The target is an IraD/Gp25-like domain-containing protein from Actinomycetota, and the sequence used here may be a single domain of it. The binder is a 122-residue nanobody, numbered sequentially rather than by an antibody scheme.

Target sequence: MAFQKSRKLYLVPSTFGDEYDPDFAPQPSSLEELPDIEPWLKRFVVNLLEIWIGQRAPQQLSRWCHRAIYQELVRKIGSISTLPRVRKIYRSQPIEGVEEVTVTLRFGDRIRSLVLRFEGVDKRWLCTELFLI

Starting nanobody: QVQLQESGGGSVQPGGSLTLSCAASGYTFSNSDMGWFRQAPGKENEGVAAIDYDDGSTTYADSVKGRFTISRDNAKDTVYLRMNSLKPEDTAIYYCASLLWFDLSGYGVTYWGQGTQVTVSS

Here is the predicted structure of the unmutated complex.
Amino acid sequence: MAFQKSRKLYLVPSTFGDEYDPDFAPQPSSLEELPDIEPWLKRFVVNLLEIWIGQRAPQQLSRWCHRAIYQELVRKIGSISTLPRVRKIYRSQPIEGVEEVTVTLRFGDRIRSLVLRFEGVDKRWLCTELFLI
Amino acid sequence: QVQLQESGGGSVQPGGSLTLSCAASGYTFSNSDMGWFRQAPGKENEGVAAIDYDDGSTTYADSVKGRFTISRDNAKDTVYLRMNSLKPEDTAIYYCASLLWFDLSGYGVTYWGQGTQVTVSS
């Protein structure tokens, strides 16, 4: 018997646990309306890590993060002291317009995983999950 | 803070050789993967070569394979680009870069050098 981990949702998590305002609810985008994920993802990760080491203002990512994720991002400023090296990237598309990404990062002798989820809404990629494990 | 200082640029005739150097400093980035990029007038930036910090693995743009060699001296925190059999198409400003992502896309660059001009002409 296997346990199942359900996907939280294929909709933007802003309707999940946040204040919901239907007049401002993000609208799913088709892949044709979205930037290519790979170049966008690479810049997002660079900017994220630069924010965490204190070299970039966090507001530069606010437009691309769900509000709760942005607050989490800001809380982690200063939590790393050096930029790591990327070792491996894993991407999957559980459904159209959703990218699940794991980036393995080498911080000296330690390997940590940056786990991200992006949803294509309002013609942009929006980060809806962010963990550094 | 990270500083990347290129040197070794200049003018050379077609078929000639140059070696570019990039001295890296700064505690945060002394162990970075490194690359060389170039930009010709009116053209987009393109990746030329990159070298991995740990194992010294290298990657090259197809346009320079067999002619250019990237290397590094970790004791001196210096990266080199030896360029042989230079062609007029190699004329560009060459930039050293530190890399978060080990590839030639340019999207993974964390710090850029100031650039050094290479001109290949008679």
């Amino acid at each position: 018997m296997a346990f199942q981990k359900s996907r939280k949702l294929y909709l933007v998590p802003s309707t999940f646990g946040d204040e919901y305002d239907p007049d401002f609810a993000p609208q799913p985008s088709s892949l044709e309306e979205l930037p290519d994920i790979e170049p966008w993802l690479k810049r997002f990760v660079v900017n994220l890590l630069e924010i965490w080491i204190g070299q970039r203002a966090p507001q530069q990512l606010s437009r691309w993060c769900h509000r709760a994720i942005y607050q989490e991002l800001v809380r982690k400023i200063g939590s790393i002291s050096t930029l790591p090296r990327v070792r491996k990237i894993y991407r999957s598309q559980p459904i159209e317009g959703v990218e699940e990404v794991t980036v393995t990062l080498r911080f000296g002798d330690r390997i940590r995983s940056l786990v991200l989820r992006f949803e294509g809404v309002d013609k942009r990629w929006l980060c809806t999950e962010l963990f550094l494990i | 803070q990270v500083q990347l200082q290129e040197s070794g640029g200049g003018s050379v005739q077609p078929g000639g050789s140059l070696t570019l150097s990039c001295a890296a400093s700064g505690y945060t980035f002394s162990n970075s993967d490194m690359g060389w990029f170039r930009q010709a007038p009116g053209k987009e930036n393109e990746g030329v070569a990159a070298i991995d910090y740990d194992d010294g693995s290298t990657t090259y743009a197809d346009s320079v394979k067999g002619r250019f060699t990237i290397s590094r001296d970790n004791a001196k925190d210096t990266v080199y680009l030896r360029m042989n059999s230079l062609k007029p198409e190699d004329t560009a400003i060459y930039y050293c870069a530190s890399l978060l992502w080990f590839d030639l896309s340019g999207y993974g660059v964390t710090y850029w050098g100031q650039g050094t001009q290479v001109t290949v002409s008679s």

The target site combines a helical face, running from P39 to I53, with nearby Q55 and the loop and strand from L83 to I89. It offers hydrophobic side chains such as V46, L49 and V86 alongside positively charged K42, R43 and R85. At the start, the nanobody's CDR3 lies across the helix and hydrophobic patch, while D33 in CDR1 and Y53 and D54 in CDR2 gather around target R85.

All structures and binding effects here are computed and would need testing in the laboratory. Each trial mutates the best design so far, called the template.

## Trial 1: D33W and D52Q

With D33W in CDR1 and D52Q in CDR2, predicted affinity is lower. D33 forms a salt bridge with target R85, whereas tryptophan only rests against it, and Q52 loses the faint contact D52 had there. Removing both negative charges beside an arginine may be the cost, though the mutations are not tested separately.

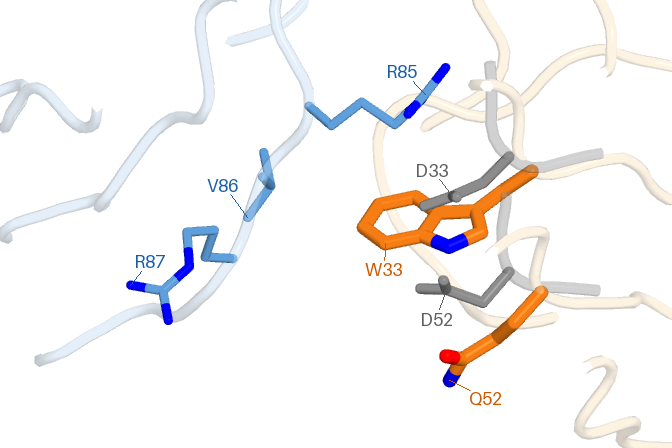
D33W and D52Q near target R85, V86 and R87, with old side chains in gray, new ones in orange and target residues in blue. Only one of the repeated predictions is pictured each time, with dashes for its possible hydrogen bonds; a bond that most other predictions lack is treated as absent in the text.

## Trial 2: Y111Q

Y111Q in CDR3 leaves predicted affinity about the same. The tyrosine hydrogen-bonds to target Q55 and leans on L83; glutamine keeps neither contact, and binder T28 also leaves target T82. These interactions seem to contribute little in this design. The starting nanobody remains the template.

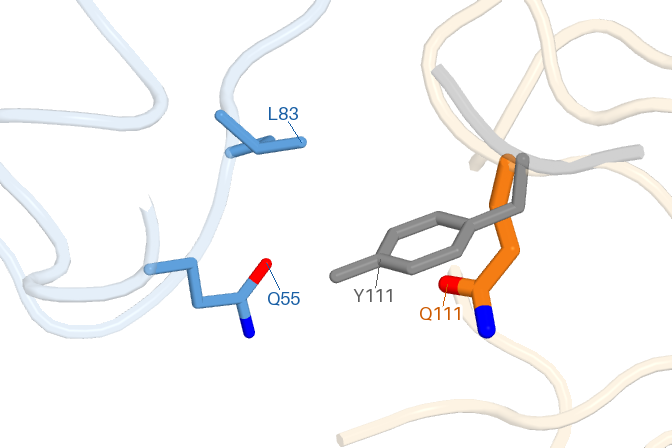
Y111Q with target Q55 and L83.

## Trial 3: L100F and V109Y

The CDR3 pair L100F and V109Y is predicted to impair binding severely. In the template, L100 nestles among target V45, V46, L49 and V86, and V109 hydrogen-bonds to R43 through the backbone. The variant cannot be placed reliably, so its contacts are unknown. The larger aromatic rings may crowd the interface.

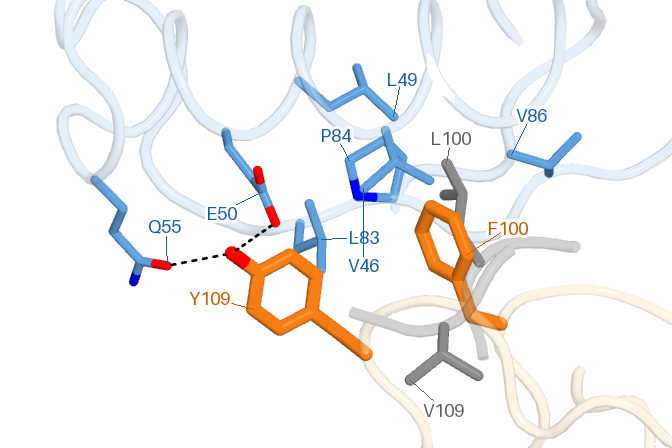
L100F and V109Y with target V46, L49, E50, Q55, L83, P84 and V86.

## Trial 4: L100M

L100M is predicted to stabilize the complex. Methionine keeps leucine's contacts with target V46 and L49, gives up V45, and reaches L83 and P84, while its backbone hydrogen-bonds to that of V86. Its flexible, unbranched side chain plausibly fits well between helix and loop. The gain comes even though binder W101 loses its hydrogen bond to the target K42 backbone and its contact with target V103. L100M enters the template.

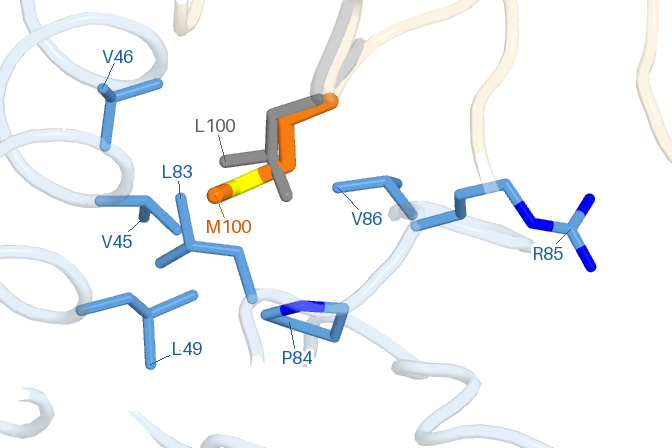
L100M among target V45, V46, L49 and L83 to V86.

## Trial 5: W101L and G106Y

Predicted affinity is much lower with W101L and G106Y in CDR3. Leucine retains target K42, V46 and V86 but not tryptophan's contacts with V45 and I89, and Y106 finds no lasting partner. The nanobody settles differently, separating binder Y107 from target P39 and M100 from P84. Replacing a flexible glycine may distort the loop, but either mutation could be responsible.

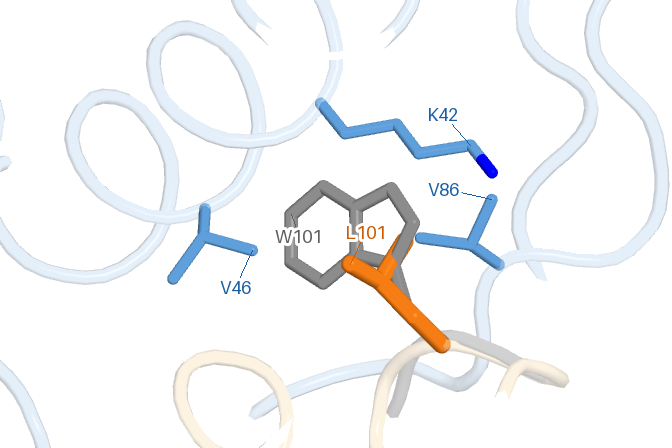
W101L with target K42, V46 and V86, the old binder overlaid on the new pose.

## Trial 6: W101I and Y107D

Together, W101I and Y107D are predicted to improve binding. Isoleucine covers less than tryptophan, touching only target K42 and V86. Aspartate stays against target P39, K42 and R43 but loses the backbone hydrogen bond to R43. The contacts alone do not explain the gain, although a negative charge may suit these basic neighbors. Both mutations are carried forward.

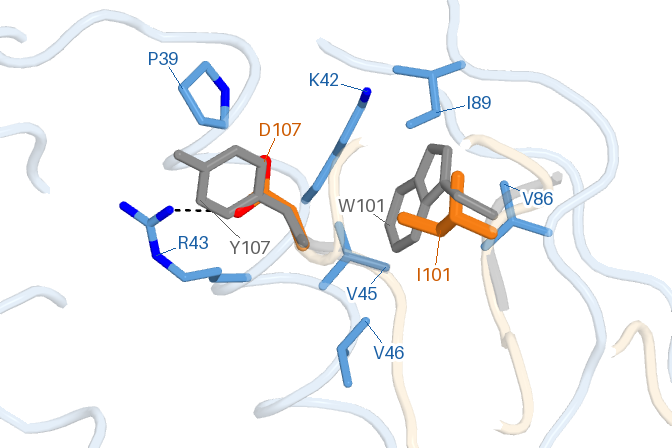
Y107D and W101I with target P39, K42, R43, V45, V46, V86 and I89.

## Trial 7: D33E and D52G

D33E with D52G makes no appreciable difference to predicted affinity. The longer glutamate lies against target R85 without aspartate's salt bridge, and glycine drops a marginal contact with the same arginine. That bridge therefore looks dispensable, at least while position 33 stays acidic. The template is unchanged.

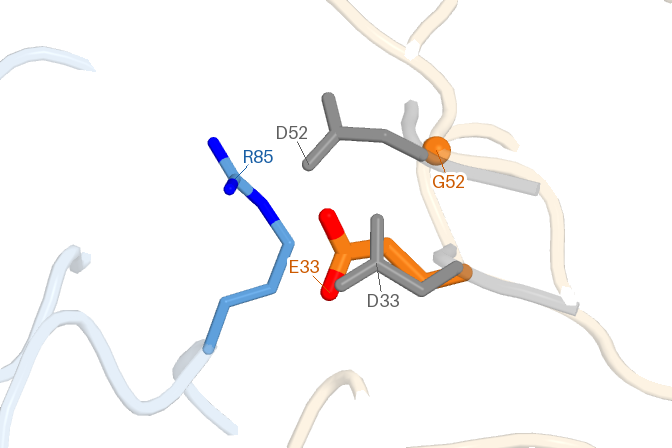
D33E and D52G beside target R85.

## Trial 8: D52L and T110H

Predicted affinity is higher with D52L in CDR2 and T110H in CDR3. Leucine only grazes target R85, as aspartate did. Histidine trades threonine's contact with target L83 for contact with E50 and a hydrogen bond to Q55. Binder I101 gains target V46, while M100 and Y111 leave L83 and M100 loses its packing against V86. The polar ring at 110 is the likelier contributor, though it is not isolated here. Both mutations join the template.

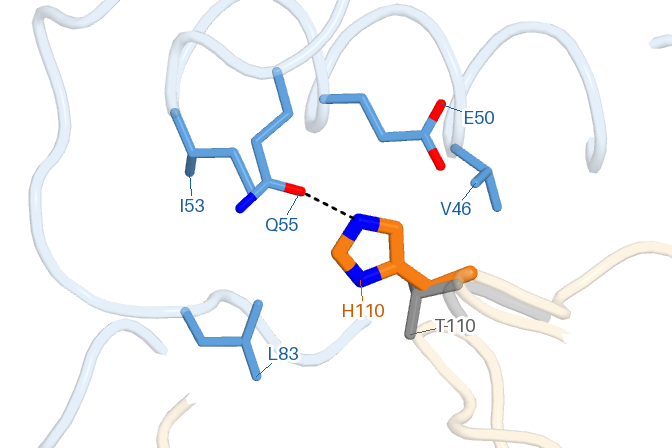
T110H with target V46, E50, I53, Q55 and L83.

## Trial 9: D107Q and V109P

D107Q and V109P are predicted to destabilize the complex greatly. The template's D107 sits against target P39, K42 and R43, and V109 brushes V46. No dependable binding geometry emerges for the variant. Glutamine removes a charge and proline restricts the backbone, so either could unsettle CDR3.

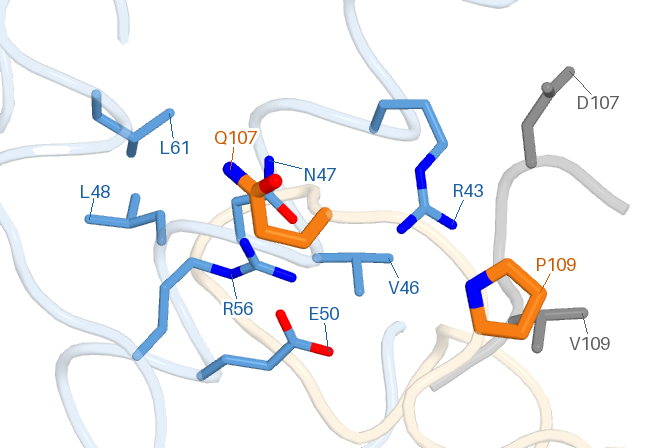
D107Q and V109P overlaid on the earlier design's pose, with target R43, V46, N47, L48, E50, R56 and L61.

## Trial 10: M100W and H110M

Combining M100W and H110M gives much lower predicted affinity. Tryptophan extends methionine's reach to target E50, I53 and L83, while M110 leaves E50 and Q55 for L83. Binder Y111 also loses its bond to Q55, and D33 and D54 switch their salt bridges from target R85 to R87. The broader contact at 100 apparently fails to make up for the disturbed polar interactions.

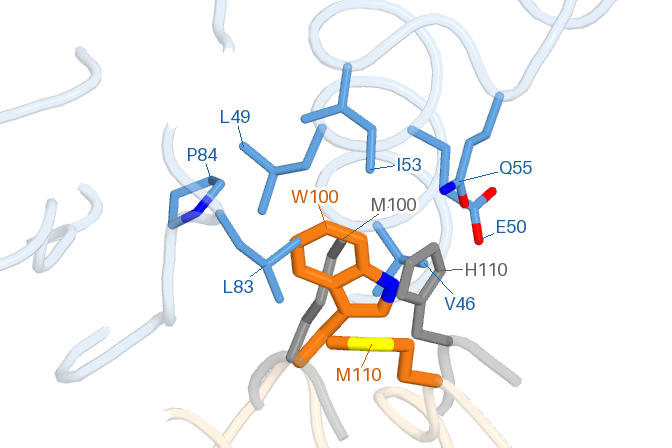
M100W and H110M with target V46, L49, E50, I53, Q55, L83 and P84.

## Trial 11: Y53D and G106S

Y53D in CDR2 and G106S in CDR3 are predicted to impair binding. Aspartate replaces tyrosine's packing against target R85 with a salt bridge, but binder D33 and D54 move from R85 to R87, and M100 loses target P84. Serine merely skims target R43. The added acid seems to rearrange the existing charge pairs instead of reinforcing them.

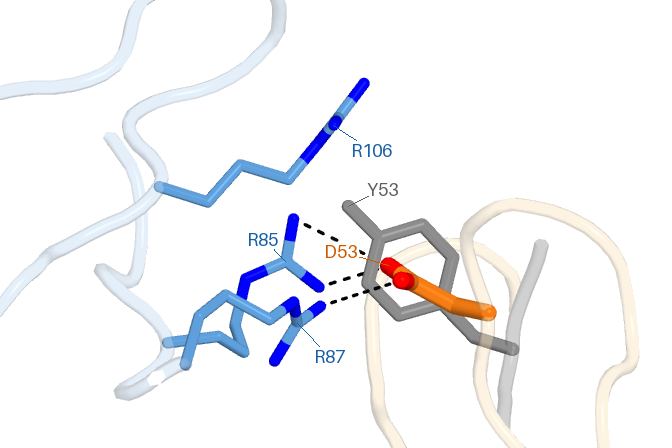
Y53D with target R85, R87 and R106.

## Trial 12: S32I and G108E

With S32I in CDR1 and G108E in CDR3, predicted affinity is far lower. Both original residues sit at the fringe of contact. Glutamate now presses against target K42, R43 and V46, while isoleucine grazes R85 and R106. The nanobody repositions, and its D33, Y53 and D54 all leave R85. There may be too little room for larger side chains at one or both positions.

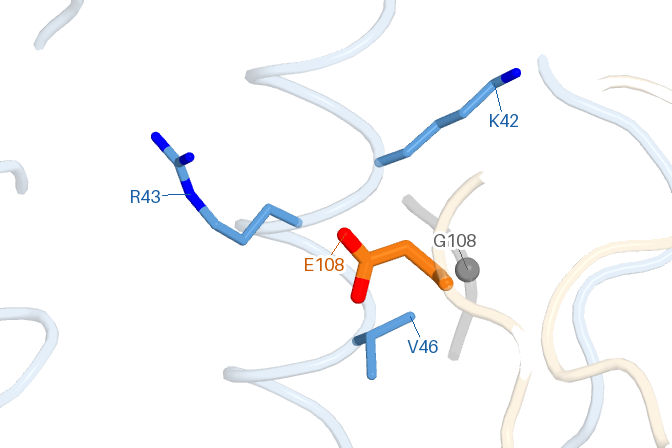
G108E against target K42, R43 and V46.

## Trial 13: S32L and S105G

The pair S32L and S105G is predicted to destabilize the complex. Leucine, like serine, scarcely reaches target L83, and glycine loses a faint contact with K42. Binder Q1 newly touches target Q55. These small contact changes do not account for the result.

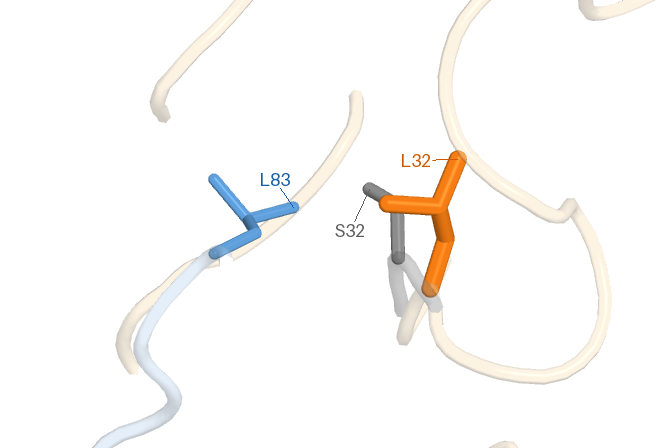
S32L beside target L83.

## Trial 14: Y27S and D103N

Y27S in CDR1 and D103N in CDR3 are predicted to impair binding sharply. Serine gives up only a marginal contact with target L83. Asparagine resembles aspartate in shape but is uncharged, so the salt bridge to target K42 disappears; binder D107 also leaves P39. The lost charge pair is the more obvious suspect, although Y27 could help shape its own loop.

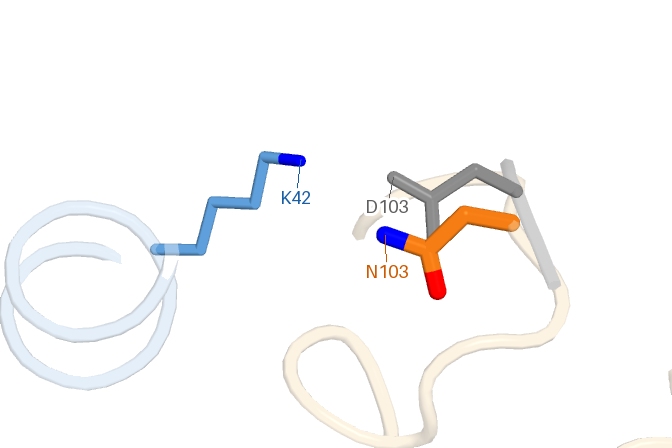
D103N beside target K42.

## Trial 15: M100L and D107Y

M100L and D107Y, which restore two starting residues, leave predicted affinity essentially unchanged. Leucine keeps target V46 and the backbone bond to V86, exchanging L49 and P84 for L83. Tyrosine retains aspartate's neighbors and regains the backbone hydrogen bond to target R43. The earlier gains may thus depend on context, or these two changes may offset each other. The template keeps M100 and D107.

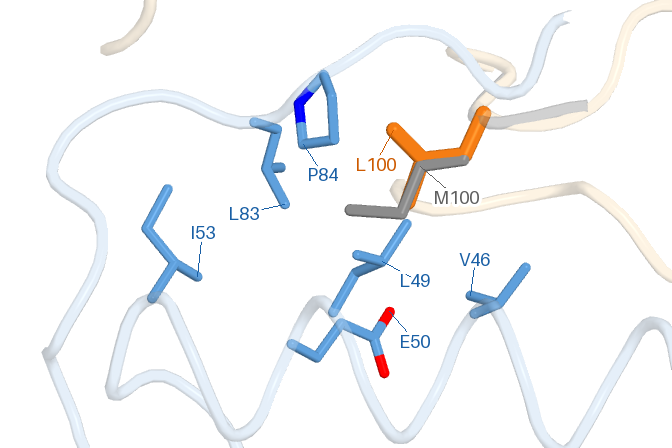
M100L with target V46, L49, E50, I53, L83 and P84.

## Trial 16: H110R

H110R lowers predicted affinity. Arginine keeps histidine's hydrogen bond to target Q55 and forms a salt bridge with E50. However, binder M100 loses target P84 and its backbone bond to V86, and Y111 loses its bond to Q55. The longer side chain appears to gain its charge pair at the expense of its neighbors' fit.

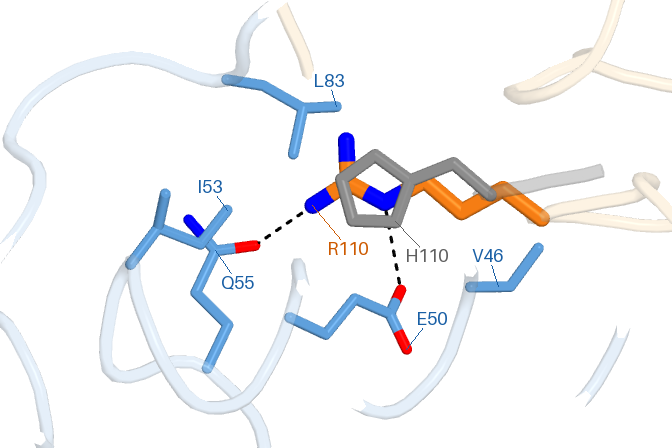
H110R with target V46, E50, I53, Q55 and L83.

## Trial 17: D54Q and M100Y

D54Q in CDR2 with M100Y in CDR3 is predicted to destabilize the complex substantially. Glutamine abandons the salt bridge with target R85 and lies against R106. Tyrosine hydrogen-bonds to target E50 but loses methionine's contacts with L49 and P84. The nanobody moves, taking its D33 and Y53 off R85 and H110 off E50. Lost charge and added bulk may both contribute.

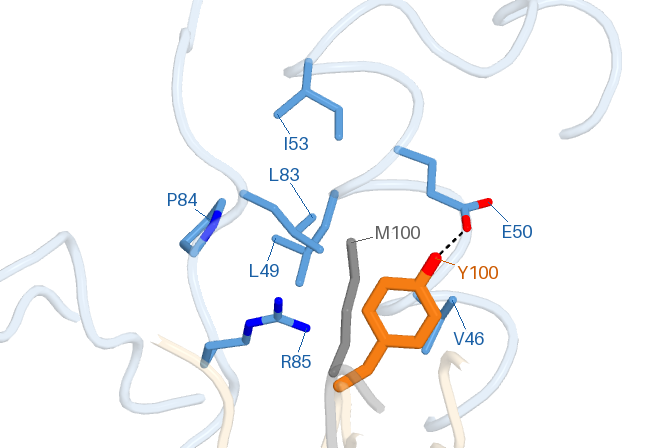
M100Y with target V46, L49, E50, I53, L83, P84 and R85.

## Trial 18: Y53W and H110L

Y53W and H110L result in much lower predicted affinity. Tryptophan lies against target R85 as tyrosine did, but neighboring binder D54 loses its salt bridge there. Leucine touches target E50 and L83 yet cannot supply histidine's hydrogen bond to Q55, and binder M100 loses target P84. Hydrophobic contact seems a poor substitute for these polar interactions.

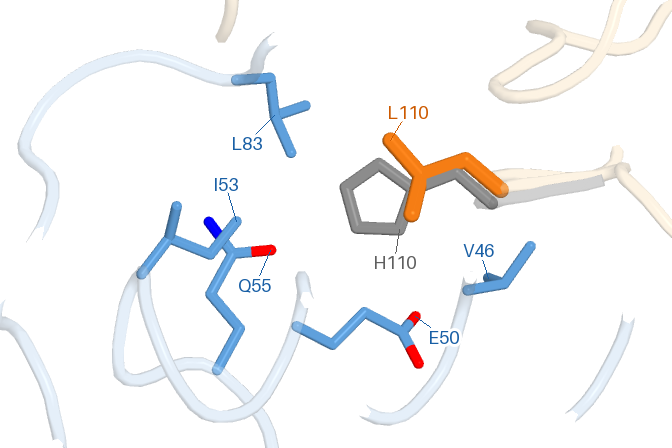
H110L with target V46, E50, I53, Q55 and L83.

## The resulting design

The best design is the template from trial 8, carrying D52L, L100M, W101I, Y107D and T110H. Its predicted affinity is much higher than that of the starting nanobody, and its interface is modelled with confidence.

Final nanobody: QVQLQESGGGSVQPGGSLTLSCAASGYTFSNSDMGWFRQAPGKENEGVAAILYDDGSTTYADSVKGRFTISRDNAKDTVYLRMNSLKPEDTAIYYCASLMIFDLSGDGVHYWGQGTQVTVSS

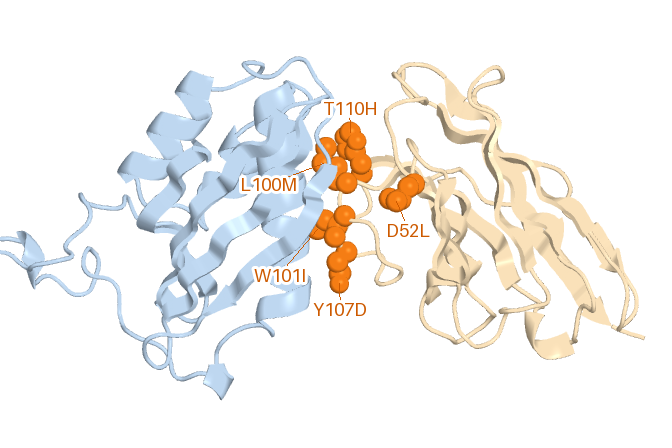
The final complex, with the target in pale blue, the binder in pale orange and side chains that differ from the start as orange spheres.

## What this target wants

The predictions favor moderately sized hydrophobic residues at the center of CDR3. Binder M100 meets target V46, L49 and P84 and pairs with the V86 backbone, while I101 covers K42, V46 and V86. Leucine can also serve at 100, but every variant with an aromatic residue there fares much worse, always alongside a second mutation.

Around this core, the predictions favor an acid at binder 103 for target K42, aspartate or tyrosine at 107 against P39, K42 and R43, and histidine at 110 for E50 and Q55. Target R85 is best served by acidic residues at binder 33 and 54, with tyrosine at 53.

The results argue against arginine at 110 and, less directly, against hydrophobic residues there, larger side chains at 32, 106 and 108, and tyrosine or proline at 109. Above all, the predictions disfavor new contacts or salt bridges that come at the cost of the arrangement around target R85 and V86.